The target was guanylate kinase from Bdellovibrionota.

Target sequence: MSKLVVISAPSGGGKTTLCERLLRDFAGKLVLSISTTTRAPRGREQNGVEYHFVSKAEFEKGIQDHRFAEWALVHGNYYGTSRTVIEKCFEQGKSVLLDIDVQGAESLRKAYPRECFRIFIAPPSLAHLESRLRHRGTDSEETIQKRLKNARDEMEHAPRFDRIVVNDQLDHAYAELKEVVSHLLTEKNG

Starting binder sequence: QSSSSEEWEGLSPEEREEERRRLYRELFMEHAEHLKELLKEKGKISDEDAERALRNFIRKSKRRLEPAFNEDSLRRLGRMFVNFYYELQ

Co-folded model of the target and the binder:
Amino acid sequence: MSKLVVISAPSGGGKTTLCERLLRDFAGKLVLSISTTTRAPRGREQNGVEYHFVSKAEFEKGIQDHRFAEWALVHGNYYGTSRTVIEKCFEQGKSVLLDIDVQGAESLRKAYPRECFRIFIAPPSLAHLESRLRHRGTDSEETIQKRLKNARDEMEHAPRFDRIVVNDQLDHAYAELKEVVSHLLTEKNG
Amino acid sequence: QSSSSEEWEGLSPEEREEERRRLYRELFMEHAEHLKELLKEKGKISDEDAERALRNFIRKSKRRLEPAFNEDSLRRLGRMFVNFYYELQ
């Protein structure tokens, strides 16, 4: 049975690298869900690659037509997960990887209760997460404090997930994550 | 005798996996809620309370989730929750 592999993590928790490795190691079985957004493409972003870029009017019609499994308005732009995109992947016999926040993960669980498996990637501590964010050197102090506040709020939801993977060492976290996903994609035991 | 084997009888493979997921979440929630209650009741989590909570989580989880979980992974997970609530004080 095809699965929704839903991954949530605080910003700076290493989620991007872990997701990239999963897509590489499970190529042919697991595909990335490309979200739909109303924000303009940034830099070299291309439609159908990073996002499906649509107008606000198109998105709102999709809401009205129940075309999204989940959606949110974030800083004046819509983001959503298309039911059609997911279901087309399932028709091809593929599972879908979704990189989404804790609210979106709950919405996907409700929309696809049999297919959805939610994994939370947790830092070993907020102090460790702070160190990781500062080491990157790309964020202002104001941004770092906002990310830490958001991370604290997101950690309150971690016990509701189907699995929690602690990312203290990237290779160790990935080995655990890969084992979980491998087992999930072969659950046709009988 | 192993009660988990007896509890799985009559369940389809899909139902057994769903019940395992439910059990896993219950153990997480129980550990997190215990730590939260300590913080609310005492205003802080002492080092002794933190270590006791971690030992209890590992013991309970290992017994109920073995062999599905690596003990080192359970220790990291239990410690993560301890660290989280310790840092809130």
């Amino acid at each position: 049975m095809s699965k929704l592999v839903v991954i949530s993590a605080p910003s700076g928790g290493g989620k991007t690298t872990l997701c990239e490795r999963l897509l590489r190691d499970f190529a042919g079985k697991l595909v990335l869900s490309i979200s739909t957004t109303t924000r303009a493409p940034r830099g070299r972003e291309q439609n159908g690659v990073e996002y499906h870029f649509v107008s606000k009017a198109e998105f709102e019609k999709g809401i009205q037509d129940h075309r999204f499994a989940e959606w949110a308005l974030v800083h004046g732009n819509y983001y959503g997960t298309s039911r059609t995109v997911i279901e087309k992947c399932f028709e091809q016999g593929k599972s879908v990887l979704l990189d989404i926040d804790v609210q979106g993960a709950e919405s996907l669980r409700k929309a696809y209760p049999r297919e959805c498996f939610r994994i939370f990637i947790a830092p070993p501590s907020l102090a460790h997460l702070e160190s990781r964010l500062r080491h990157r050197g790309t964020d202002s102090e104001e941004t770092i404090q906002k990310r830490l506040k958001n991370a604290r709020d997101e950690m309150e939801h971690a016990p509701r997930f189907d699995r929690i993977v602690v990312n203290d060492q990237l290779d160790h976290a990935y080995a655990e994550l890969k084992e979980v996903v491998s087992h999930l994609l072969t659950e046709k035991n009988g | 005798q192993s009660s988990s084997s007896e509890e799985w009888e009559g369940l389809s493979p899909e139902e057994r996996e769903e019940e395992r997921r439910r059990l896993y979440r219950e153990l997480f929630m129980e550990h997190a809620e215990h730590l939260k209650e300590l913080l609310k009741e005492k205003g802080k989590i002492s080092d002794e309370d933190a270590e006791r909570a971690l030992r209890n989580f590992i013991r309970k989880s290992k017994r109920r989730l073995e062999p599905a979980f690596n003990e080192d992974s359970l220790r990291r997970l239990g410690r993560m929750f301890v660290n989280f609530y310790y840092e809130l004080q």

All structures, and all effects of mutations on binding, were computed rather than measured.

## Candidate 1: R25N

According to the model, R25N likely diminished binding greatly. In the starting design, which served as the first template, R25 on binder helix 2 lay against the target's R160, F161 and D162 and formed a salt bridge with D162. The mutant could not be placed reliably on the target, perhaps because asparagine lacks both the reach and the charge for that pairing.

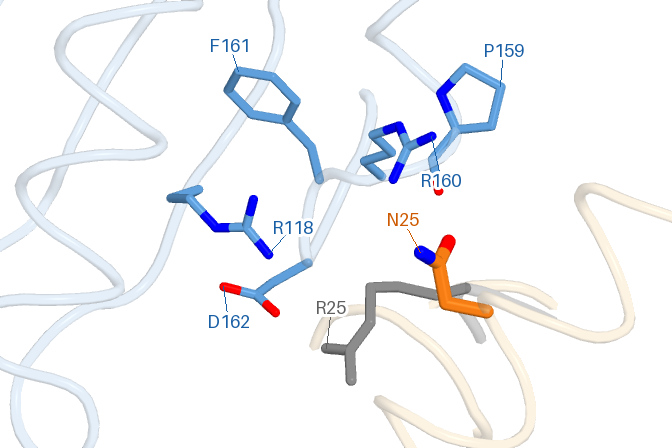
R25N overlaid on the template's pose, with the old side chain gray, the new one orange and target residues R118, P159, R160, F161 and D162 blue. Each close-up shows one of several predicted models, with close polar atoms joined by dashes; the text goes by what most predictions agree on, which may be fewer bonds.

## Candidate 2: E87A

With E87A applied, binding was predicted to go down. E87, on binder helix 4, had rested against the target's S125 and L126 and hydrogen-bonded to the backbone of L126 and A127. Alanine kept only a contact with L126, so the missing hydrogen bonds probably contributed to the decline.

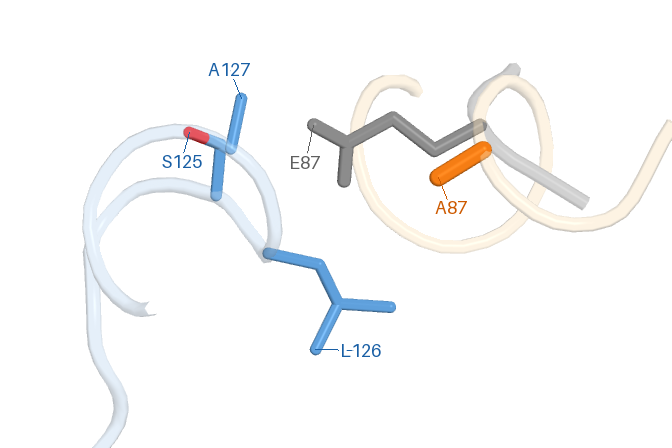
E87A beside target residues S125, L126 and A127.

## Candidate 3: Y24L

For Y24L, the prediction was weaker binding. Y24 on binder helix 2 had leaned on the target's R163, whereas leucine found no lasting partner. Contacts from binder F69 to target R163 and binder F84 to target E156 also disappeared. A broad aromatic ring may have suited the arginine better than a branched aliphatic chain.

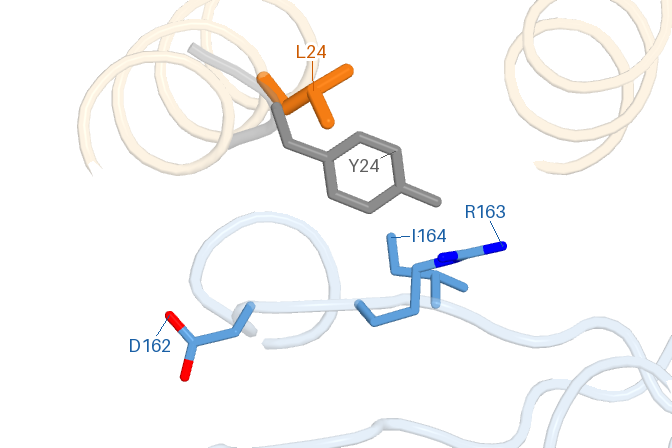
Y24L with target residues D162, R163 and I164.

## Candidate 4: L77W

The model indicated that L77W likely caused a large loss of binding. L77 on binder helix 4 had sat against the hydrophobic strand residues I164 and V166 of the target. No dependable binding arrangement emerged with tryptophan, which suggested that this patch could not accommodate so bulky a ring.

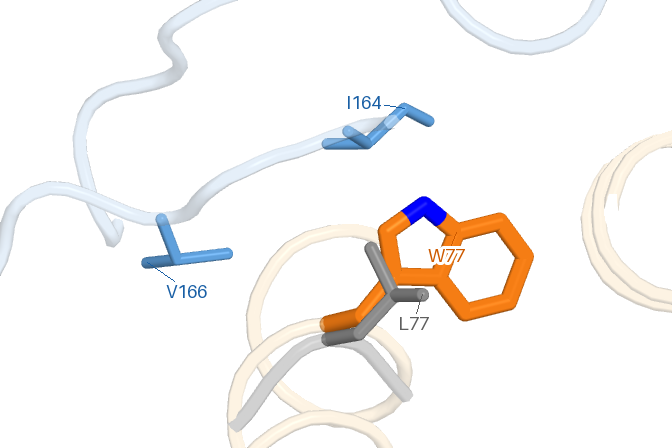
L77W with target residues I164 and V166.

## Candidate 5: R76K

When R76K was introduced, predicted binding went up. R76 on binder helix 4 had touched the target's V166 and formed salt bridges with its D168 and E176. Lysine retained the V166 contact and the D168 bridge but lost the bridge to E176, so the contacts alone did not explain the gain. This candidate became the template.

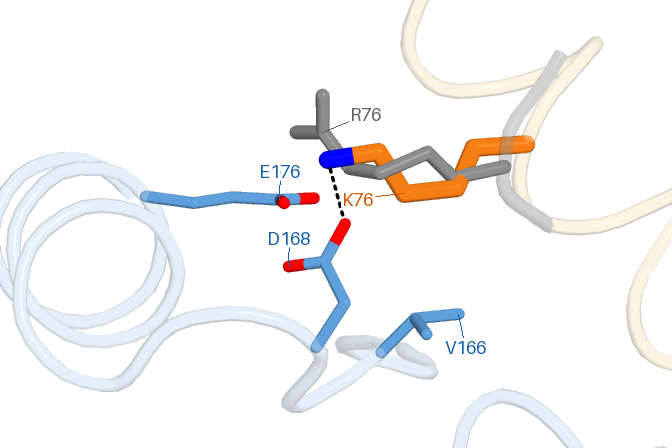
R76K among target residues V166, D168 and E176.

## Candidate 6: M29L+S73R

The computed verdict on M29L+S73R was essentially no difference. On binder helix 2, L29 met the target's P159 as methionine had. On helix 4, S73 had only grazed the target's E176, while arginine formed salt bridges with E176 and E179. It also approached the target's R163, and repulsion there may have offset the new pairs. Neither mutation was kept.

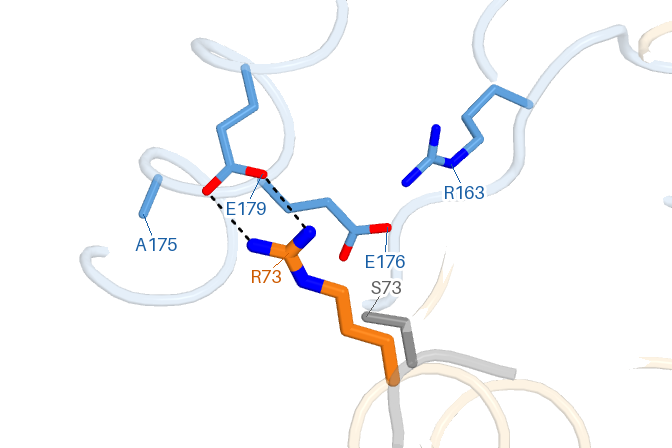
S73R with target residues R163, A175, E176 and E179.

## Candidate 7: R21K+E87Q

By the model's account, R21K+E87Q likely weakened binding severely. K21 on binder helix 2 stayed against the target's F117 and no longer sat near its like-charged K3. Binder Q87 preserved the hydrogen bonds to the target backbone at L126 and A127, while its packing shifted from S125 toward A127. These modest changes did not account for the loss. Removing the glutamate's charge may have mattered, but neither mutation was tested alone.

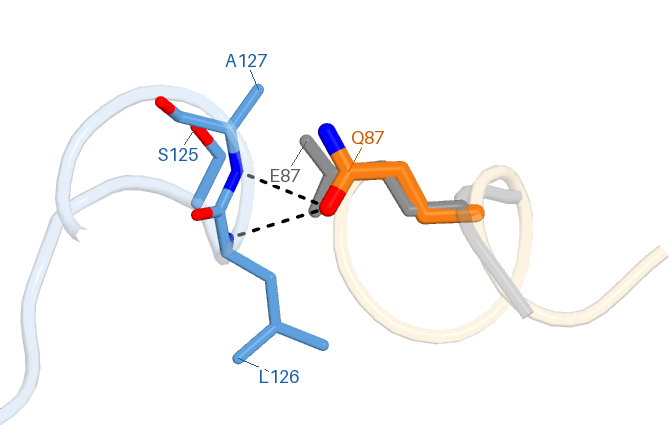
E87Q beside target residues S125, L126 and A127.

## Candidate 8: Y24Q+E87T

With Y24Q+E87T in place, binding was expected to fall steeply. In the template, Y24 lay against the target's D162 and R163 and hydrogen-bonded to its I164 backbone, while binder E87 engaged the target backbone at L126 and A127. The double mutant yielded no trustworthy complex. It may have disturbed both sites, although their contributions could not be separated.

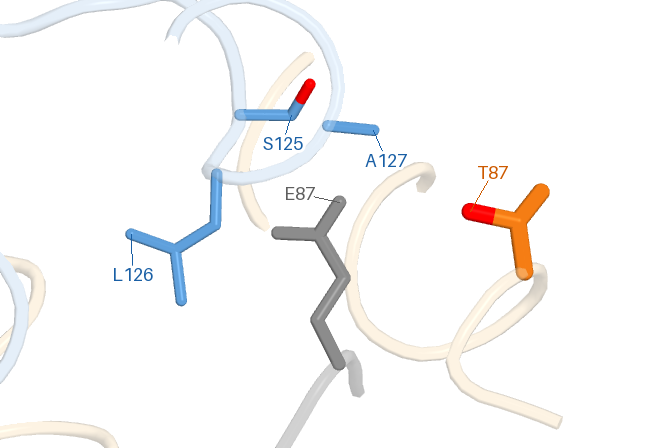
E87T overlaid on the template's pose, with target residues S125, L126 and A127.

## Candidate 9: E87L

For E87L, the prediction was much weaker binding. The mutant's position on the target was uncertain, but a leucine side chain cannot make the hydrogen bonds that binder E87 had made to target L126 and A127. These residues begin a helix, where exposed backbone amides generally favor a negatively charged acceptor. Such a preference would also fit the candidates carrying alanine, glutamine and threonine.

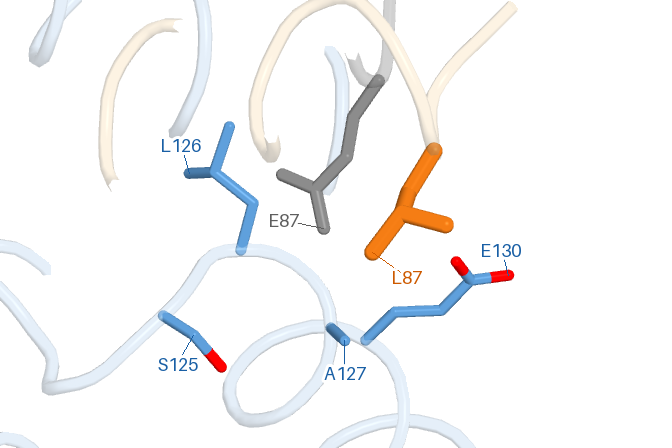
E87L with target residues S125, L126, A127 and E130.

## Candidate 10: F28S

According to the model, F28S likely enhanced binding. F28 on binder helix 2 had contacted the target's P159 and I164, and serine reached only P159. The lost contact offered no explanation for the improvement, though a small side chain may have let the helix settle more comfortably. F28S joined R76K in the template.

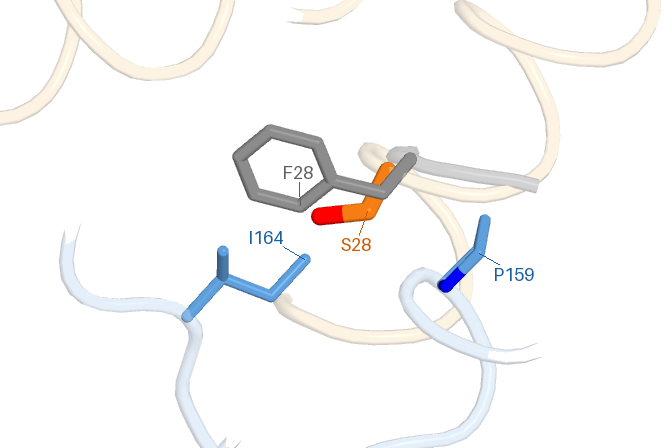
F28S with target residues P159 and I164.

## Candidate 11: S28V

When S28V was applied, predicted binding dropped sharply. Binder S28 had rested on the target's P159, but the valine mutant could not be positioned with confidence. Size alone was an unlikely cause, since the larger phenylalanine had been accommodated. Valine branches close to the backbone, which may have fitted poorly in this stretch of helix.

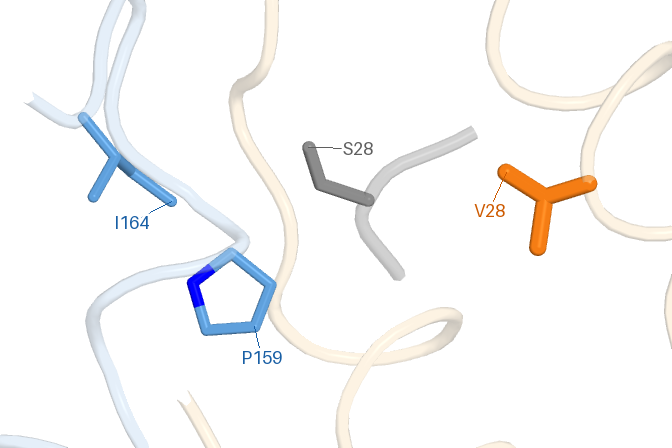
S28V overlaid on the template's pose, with target residues P159 and I164.

## Candidate 12: M29Q+N83K

The computed verdict on M29Q+N83K was much poorer binding. Binder Q29 still touched the target's P159, albeit with a more polar side chain. N83 on binder helix 4 had hydrogen-bonded to the backbone of target P124 and lain against S125, whereas lysine merely brushed P124. Losing that bond was a plausible cause, but a cost from M29Q could not be excluded.

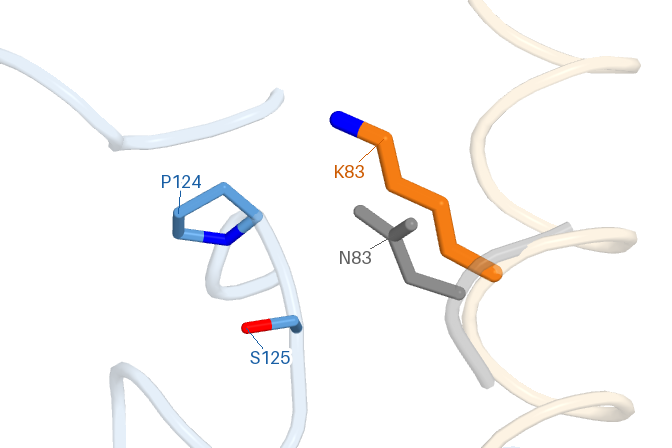
N83K beside target residues P124 and S125.

## Candidate 13: F81S

The model indicated that F81S likely reduced binding greatly. F81 on binder helix 4 had pressed against the target's P159 and I164, and serine made no persistent contact. The ring thus appeared to provide hydrophobic coverage that a small polar residue could not supply.

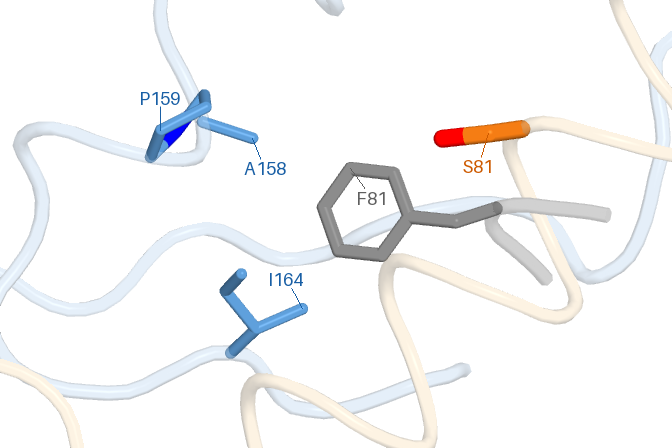
F81S with target residues A158, P159 and I164.

## Candidate 14: S28D+S73E

With S28D+S73E introduced, binding was predicted to fall far below that of the template. Binder S28 had touched target P159, and binder S73 had hydrogen-bonded to target E176. No reliable complex was obtained. One new carboxylate may have been buried against the proline and the other repelled by E176, but neither effect was isolated.

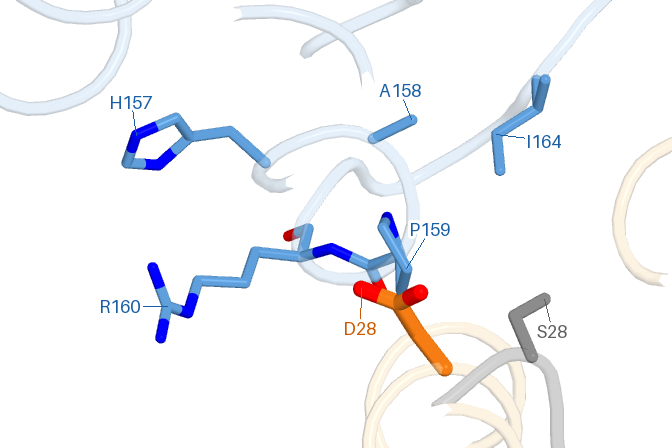
S28D overlaid on the template's pose, with target residues H157, A158, P159, R160 and I164.

## Candidate 15: E66G+L77V

For E66G+L77V, the prediction was stronger binding. Position 66, in a binder loop, had no stable target contact before or after, and V77 met the target's I164 as leucine had. Elsewhere, binder F81 gained a contact with target A158, while binder F69 lost one with target R163. A more flexible loop or a smaller residue at 77 may have reseated helix 4, so neither mutation could be credited alone. Both entered the template.

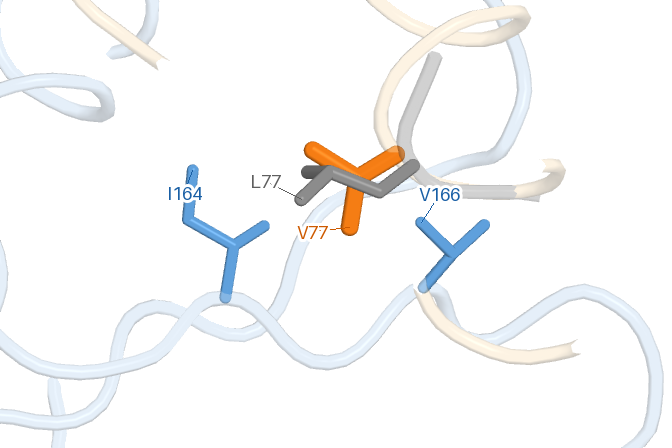
L77V with target residues I164 and V166.

## Candidate 16: R25K

By the model's account, R25K likely left binding about unchanged. Like arginine, binder K25 lay against the target's R160, F161 and D162, formed the D162 salt bridge and remained near the like-charged R118. Together with R25N, this suggested that length and positive charge mattered more than the particular basic group. The template retained R25.

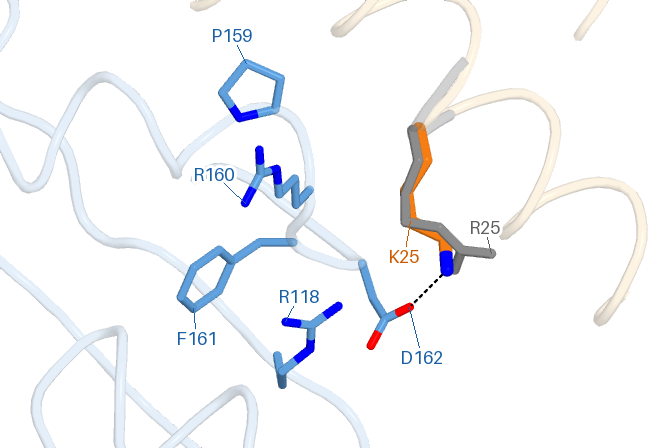
R25K with target residues R118, P159, R160, F161 and D162.

## The best design and the target's preferences

The best design was candidate 15, which carried F28S+E66G+R76K+L77V and was predicted to bind far better than the starting design, with a confidently modelled interface.

Final binder sequence: QSSSSEEWEGLSPEEREEERRRLYRELSMEHAEHLKELLKEKGKISDEDAERALRNFIRKSKRRLGPAFNEDSLRKVGRMFVNFYYELQ

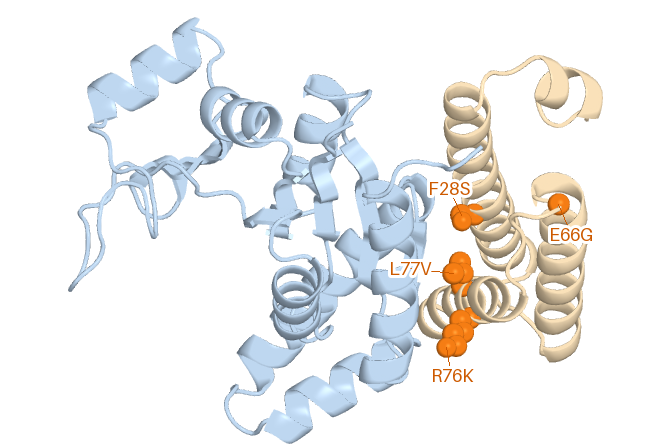
The final complex, with the target pale blue, the binder pale orange and side chains that differ from the start as orange spheres.

Binder helices 2 and 4 carried the interface. At its hydrophobic center, the predictions favored phenylalanine at 81 over the target's A158, P159 and I164, a modest aliphatic residue at 77 and serine at 28. Binder M80 and F84 also packed extensively, but were never varied. Around this center, the predictions favored a long basic residue at 25 for target D162, lysine at 76 for target D168 and tyrosine at 24 against target R163. The target backbone from P124 to A127 was best served by glutamate at 87 and, less certainly, asparagine at 83.

The predictions argued against leucine at 24, a short neutral residue at 25, valine at 28, a bulky ring at 77, a small polar residue at 81 and nonpolar residues at 87. On the evidence of paired mutations only, they also disfavored acidic residues at 28 and 73, lysine at 83 and neutral polar residues at 87.